Designing a minibinder against Cas2

The surface covered by the binder consisted of a loop and the helices on either side of it, rich in aromatic and aliphatic side chains, with a few strand residues nearby. It belonged to the CRISPR-associated endonuclease Cas2 from the Parcubacteria group, and the sequence used may represent one domain of that protein.

Target sequence: MSKKLKQKNSPLKSRLNATRVALQELAGFLSWATSGKAYMNIEAYEQLQDRQMKREKLEHLRYLQRSKMIETQKIGKRLMFRLTEKGWTQALRDKIKTTSASCKQGRCFVIFDVPEKERHTRNILRKFLKECGFIRLQHSVWMTSKDVVAPLKQLLQRRKLERWIRIIQGNIIAASPLDRLVIRQNYRT

Starting binder: MTEEERKELMKRYEDLLKRVAESDDPVDKFSEEFTKLQEEVFEHLPLEDIVKALKMQRKYQEKKQ

The binder had 65 residues in three helices. All structures and binding outcomes described here came from computation, and none was measured. Each candidate carried a mutation in the best design so far, called the parent sequence, and was compared with that parent.

The first candidate carried F34M in helix 2, where the phenylalanine lay against target W32 and A33. The mutation was predicted to be neutral, and the parent sequence stayed. Methionine kept the contact with W32 but let go of A33, and binder F42 lost target Y39. A flexible hydrophobic chain apparently served about as well as a ring here.

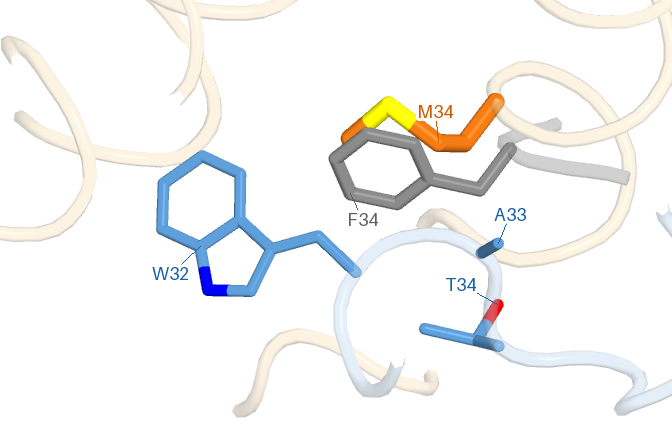
F34M beside target W32, A33 and T34, with the old side chain in gray, the new one in orange and target residues in blue. The close-ups each come from a single predicted structure, whose polar contacts are dashed; only those that persist from model to model count as bonds in the text.

V27A shortened a helix 2 side chain that rested on target W32. This was predicted to be tolerated, with no advantage to carry forward. Alanine only grazed target A33, while binder V20 gained A33 and binder Q57 gained W32, which may have made up for the missing valine.

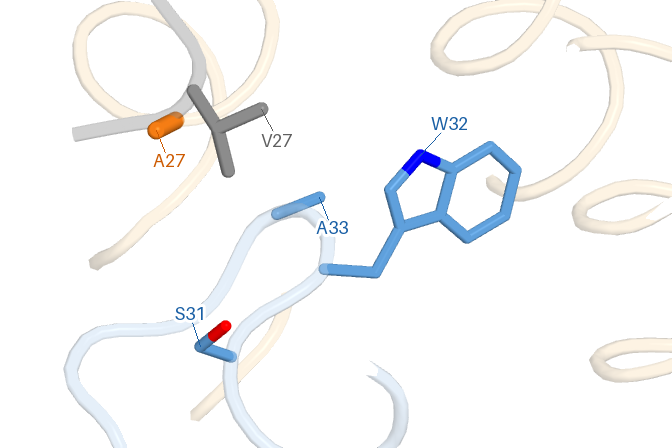
V27A with target S31, W32 and A33.

Near the end of helix 2, E43T replaced a glutamate that lightly brushed target I75, R78 and M80. The prediction was neutral, so the glutamate remained. The threonine hydrogen-bonded to R78 through its backbone, an interaction that calls for no particular side chain.

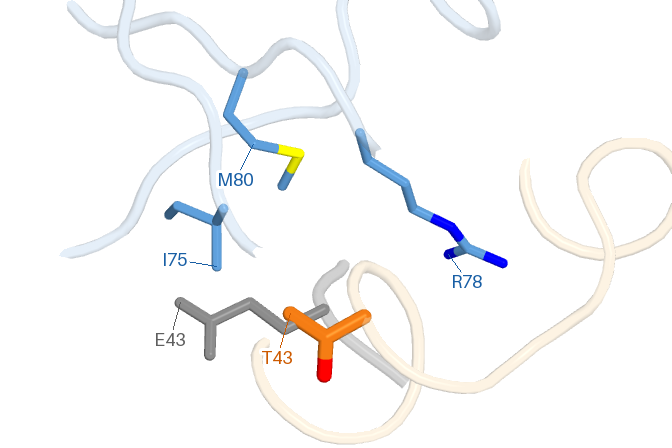
E43T with target I75, R78 and M80.

Q38F changed a helix 2 glutamine that lay against target A33. It was predicted to be advantageous, and this candidate became the parent sequence. The phenylalanine kept A33 and also reached target L30 and A38. A broad nonpolar ring probably covered this hydrophobic patch better than a polar amide could, enough to outweigh losses elsewhere, such as the contact between binder Y60 and target W32.

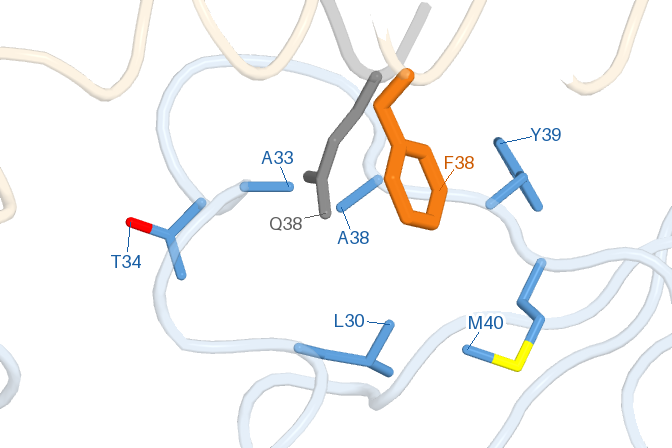
Q38F with target L30, A33, A38 and their neighbours.

In helix 3, V51K altered a valine that sat against target A44 and Q47. The mutation was predicted to be severely damaging and was discarded. No reliable model of the complex emerged, so there were no new contacts to examine. A long, charged lysine may have been hard to accommodate where a compact nonpolar residue had met the target helix.

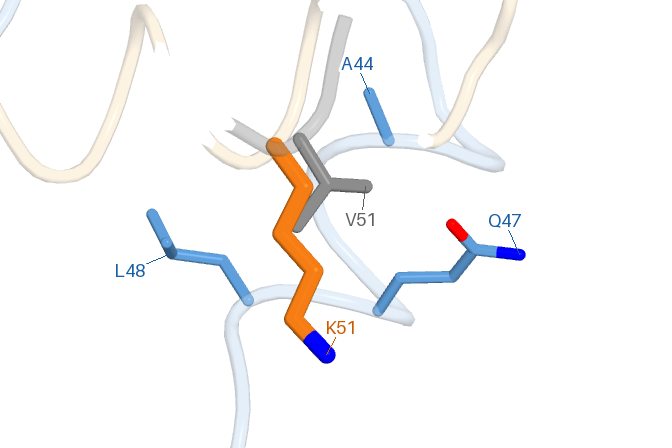
V51K with target A44, Q47 and L48.

L47S, at the start of helix 3, replaced a leucine that covered target E43, A44 and Q47. It was predicted to be strongly deleterious, and the leucine was kept. Serine scarcely reached target E43 and Q47, and farther away binder V27 lost target W32. The small polar residue probably left this end of the interface poorly filled.

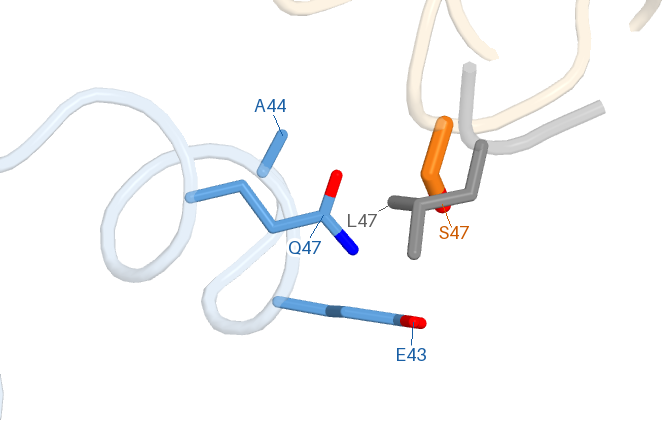
L47S with target E43, A44 and Q47.

L54V trimmed a helix 3 leucine in contact with target F29, A44 and L48. The change was predicted to be beneficial and joined Q38F in the parent sequence. Valine kept F29 and L48 while giving up A44. Binder F38 and F42 now both met F29, and binder D28 formed a salt bridge with target K153. The smaller residue may have let helix 2 settle closer around F29, although some contacts were lost, including that of binder V27 with target W32.

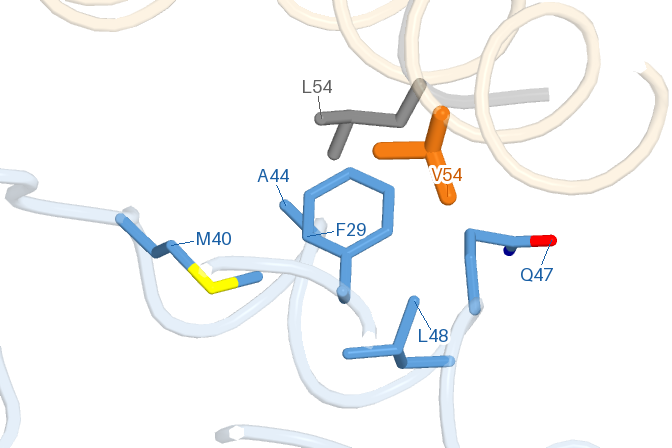
L54V with target F29, A44, L48 and their neighbours.

One turn along helix 3, R58L replaced an arginine that leaned on target F29. The prediction was that it would be highly damaging, and it was not adopted. Leucine still touched F29, so the local contact did not explain the result. Elsewhere, binder D28 lost its salt bridge and binder T35 lost target A33 and T34, suggesting a shift in how the binder sat.

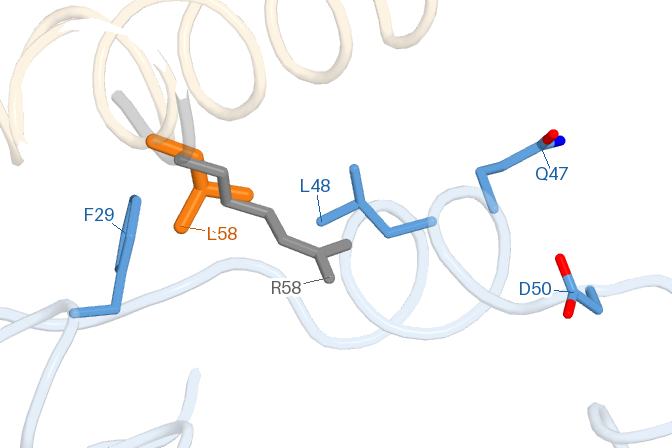
R58L with target F29, Q47, L48 and D50.

D28E lengthened the helix 2 aspartate that formed the salt bridge with target K153. It was predicted to be tolerated, leaving the parent sequence unchanged. Glutamate made only slight contact with K153, which suggested that a close salt bridge was dispensable, at least while the residue stayed acidic.

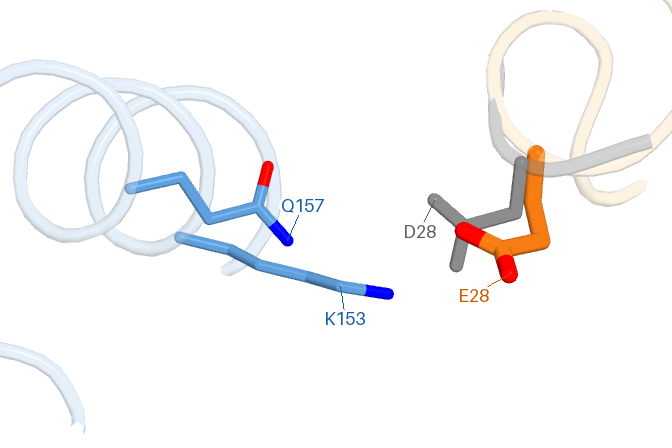
D28E with target K153 and Q157.

At the end of helix 3, K64P changed a lysine that just grazed target W32. This candidate was set aside, since the mutation was predicted to be strongly deleterious. Proline made no lasting contact with the target, and the same D28 and T35 interactions disappeared as with R58L. Lacking a backbone amide hydrogen, proline may have disturbed the helix end, though the contacts alone did not account for so large an effect.

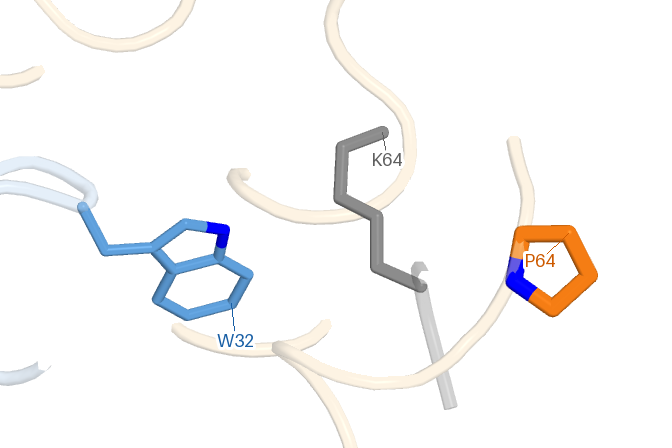
K64P with target W32.

E43Q removed the charge from the binder glutamate, which in this parent rested on target I75. The mutation was predicted to be neutral and was not retained. Glutamine rested on I75 too. Together with the earlier threonine, this implied that the position did not need a negative charge, despite the nearby target R78.

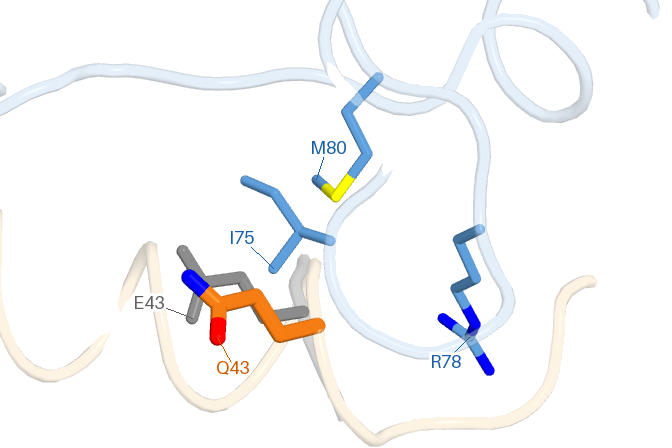
E43Q with target I75, R78 and M80.

D28F put an aromatic ring in place of the aspartate paired with target K153. It was predicted to be very damaging, and the aspartate stayed. Phenylalanine found no stable partner, and binder S31 and T35 lost hydrogen bonds to target T34. Since glutamate had been tolerated with little contact, the cause was probably the bulky nonpolar ring or the loss of charge, more than the broken salt bridge itself.

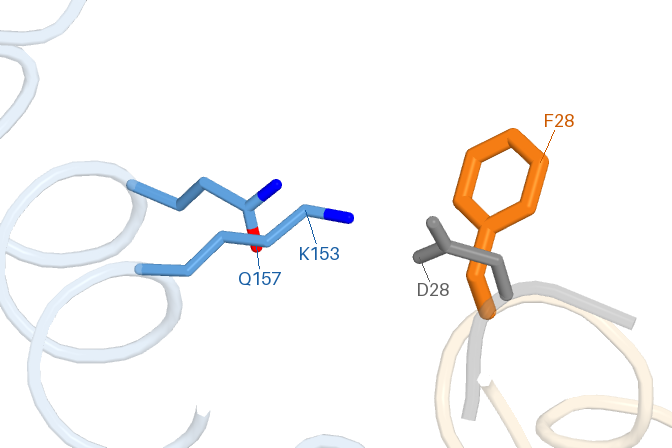
D28F with target K153 and Q157.

F38L changed the binder phenylalanine that lay among target F29, L30, A33 and A38. A strongly deleterious effect was predicted, so the parent sequence stood. Leucine made only glancing contact with F29, L30 and A38, and binder S31 and T35 again lost hydrogen bonds to target T34. Hydrophobic character alone seemed insufficient without the size and flat shape of the ring.

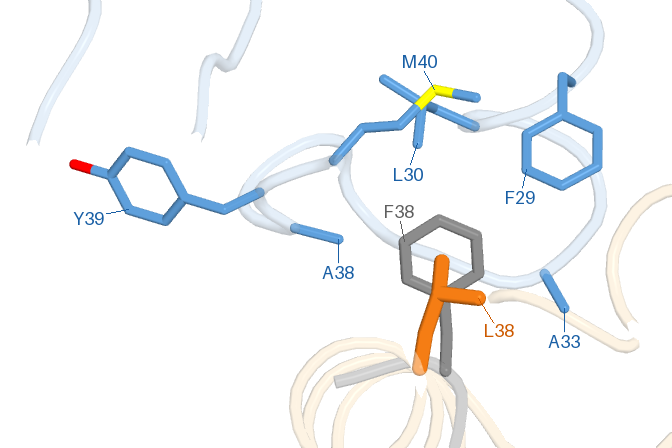
F38L with target F29, L30, A33, A38 and their neighbours.

Q57I replaced a helix 3 glutamine that lay against target F29 and hydrogen-bonded to its backbone. It was predicted to be severely damaging and was dropped. The complex could not be modelled with confidence. An isoleucine side chain cannot form hydrogen bonds, so it may have left a target backbone group covered but without a partner.

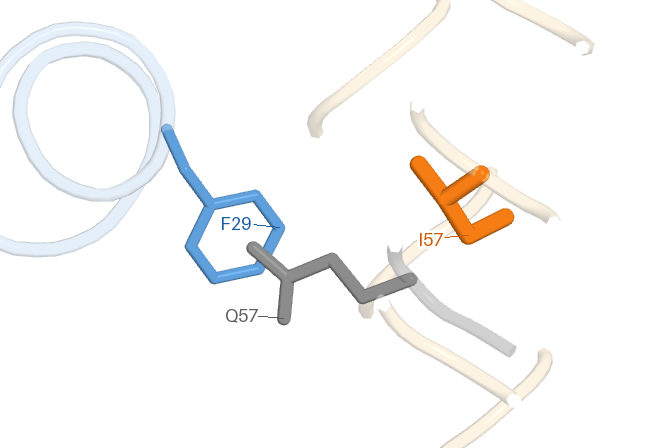
Q57I with target F29.

L47F enlarged the binder leucine, whose contact in this parent was target E43. The mutation was predicted to be highly deleterious, and leucine was again kept. The ring still met E43, but binder F38 lost target A33, and a new salt bridge between binder D25 and target K153 did not rescue the candidate. With serine also disfavoured, the site appeared to suit a medium-sized aliphatic residue.

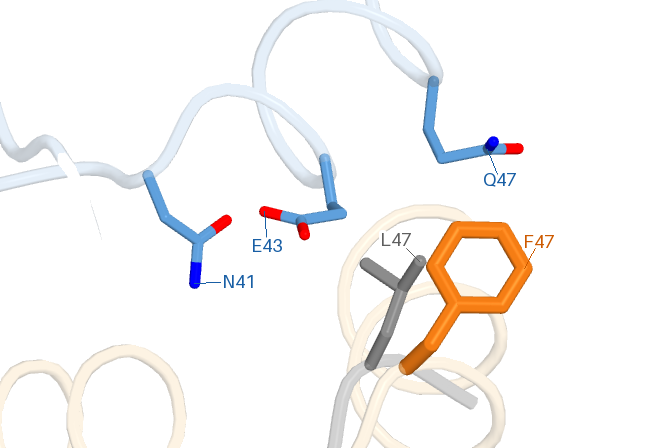
L47F with target N41, E43 and Q47.

F38M placed a flexible chain where the binder ring contacted target F29, L30, A33 and A38. It was predicted to be strongly damaging and went no further. Like leucine, methionine only skimmed F29, L30 and A38, and binder F42 lost F29 as well. The exchange tolerated at binder position 34 thus did not transfer to position 38, where the ring probably supplied a shape that neither chain could match.

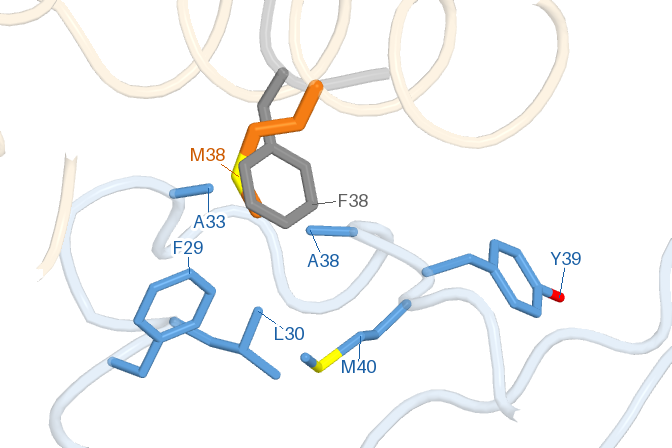
F38M with target F29, L30, A33, A38 and their neighbours.

E39N changed a helix 2 glutamate that lay against target K37 and hydrogen-bonded to its backbone. The mutation was predicted to be advantageous and entered the parent sequence. Asparagine hydrogen-bonded to the backbone of both target K37 and Y39. Binder F38 also gained target M40, and binder V27 regained target W32. A short amide that can both donate and accept hydrogen bonds probably matched the loop backbone better than a carboxylate did.

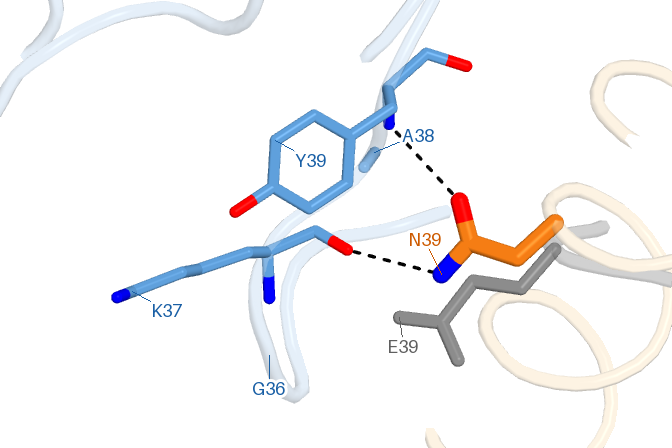
E39N with target G36, K37, A38 and Y39.

F42Q replaced a helix 2 phenylalanine that packed against target F29 and hydrogen-bonded through its own backbone to target R78. It was predicted to be deleterious, and the phenylalanine stayed. Glutamine kept the R78 bond, touched target M40 and hydrogen-bonded to the backbone of target N41. However, it left F29, and binder S31 lost hydrogen bonds to target T34 and S35. The new interactions apparently could not offset these losses.

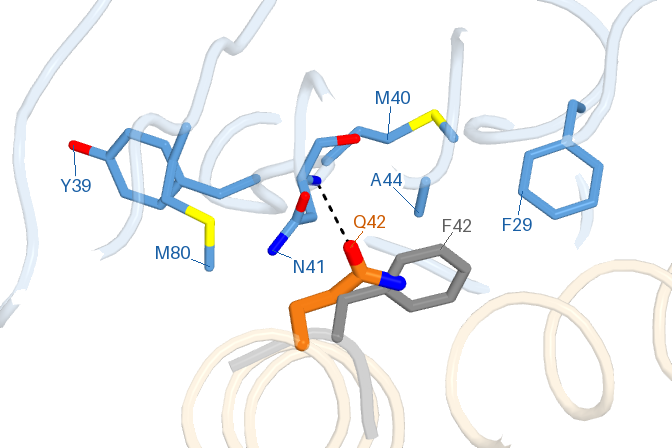
F42Q with target F29, M40, N41 and their neighbours.

The best design overall was Q38F+E39N+L54V. Its interface was modelled with confidence, and it was predicted to be a large improvement on the starting binder.

Final binder: MTEEERKELMKRYEDLLKRVAESDDPVDKFSEEFTKLFNEVFEHLPLEDIVKAVKMQRKYQEKKQ

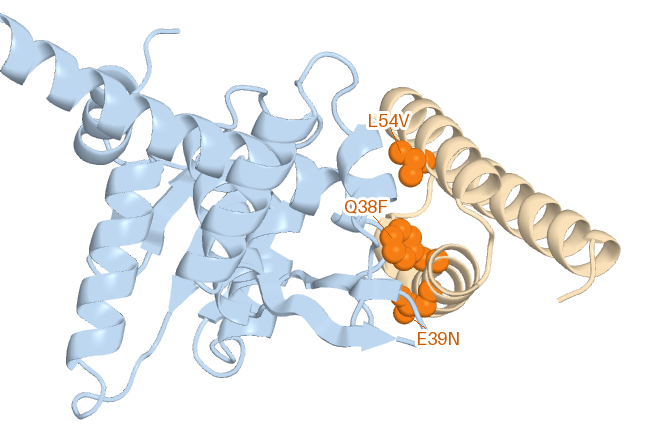
The final complex, with the target in pale blue, the binder in pale orange and side chains that differ from the start as orange spheres.

For this target, the predictions favoured close hydrophobic packing around target F29 and its neighbours: phenylalanine at binder positions 38 and 42, a compact valine at 54, and, along the target helix, valine at 51 and leucine at 47. They also favoured polar groups facing exposed target backbone, notably binder N39 against target K37 and Y39, and binder Q57 against target F29. Binder S31, T35 and Q61 made further backbone-directed hydrogen bonds in the model but were never varied. An acidic residue suited binder position 28, near target K153, and arginine was preferred to leucine at 58. Binder positions 27, 34 and 43 accepted the substitutions tried.

The predictions argued against leucine or methionine at binder position 38, glutamine at 42, a much smaller or larger residue at 47, lysine at 51, nonpolar replacements at 28, 57 and 58, and proline at 64.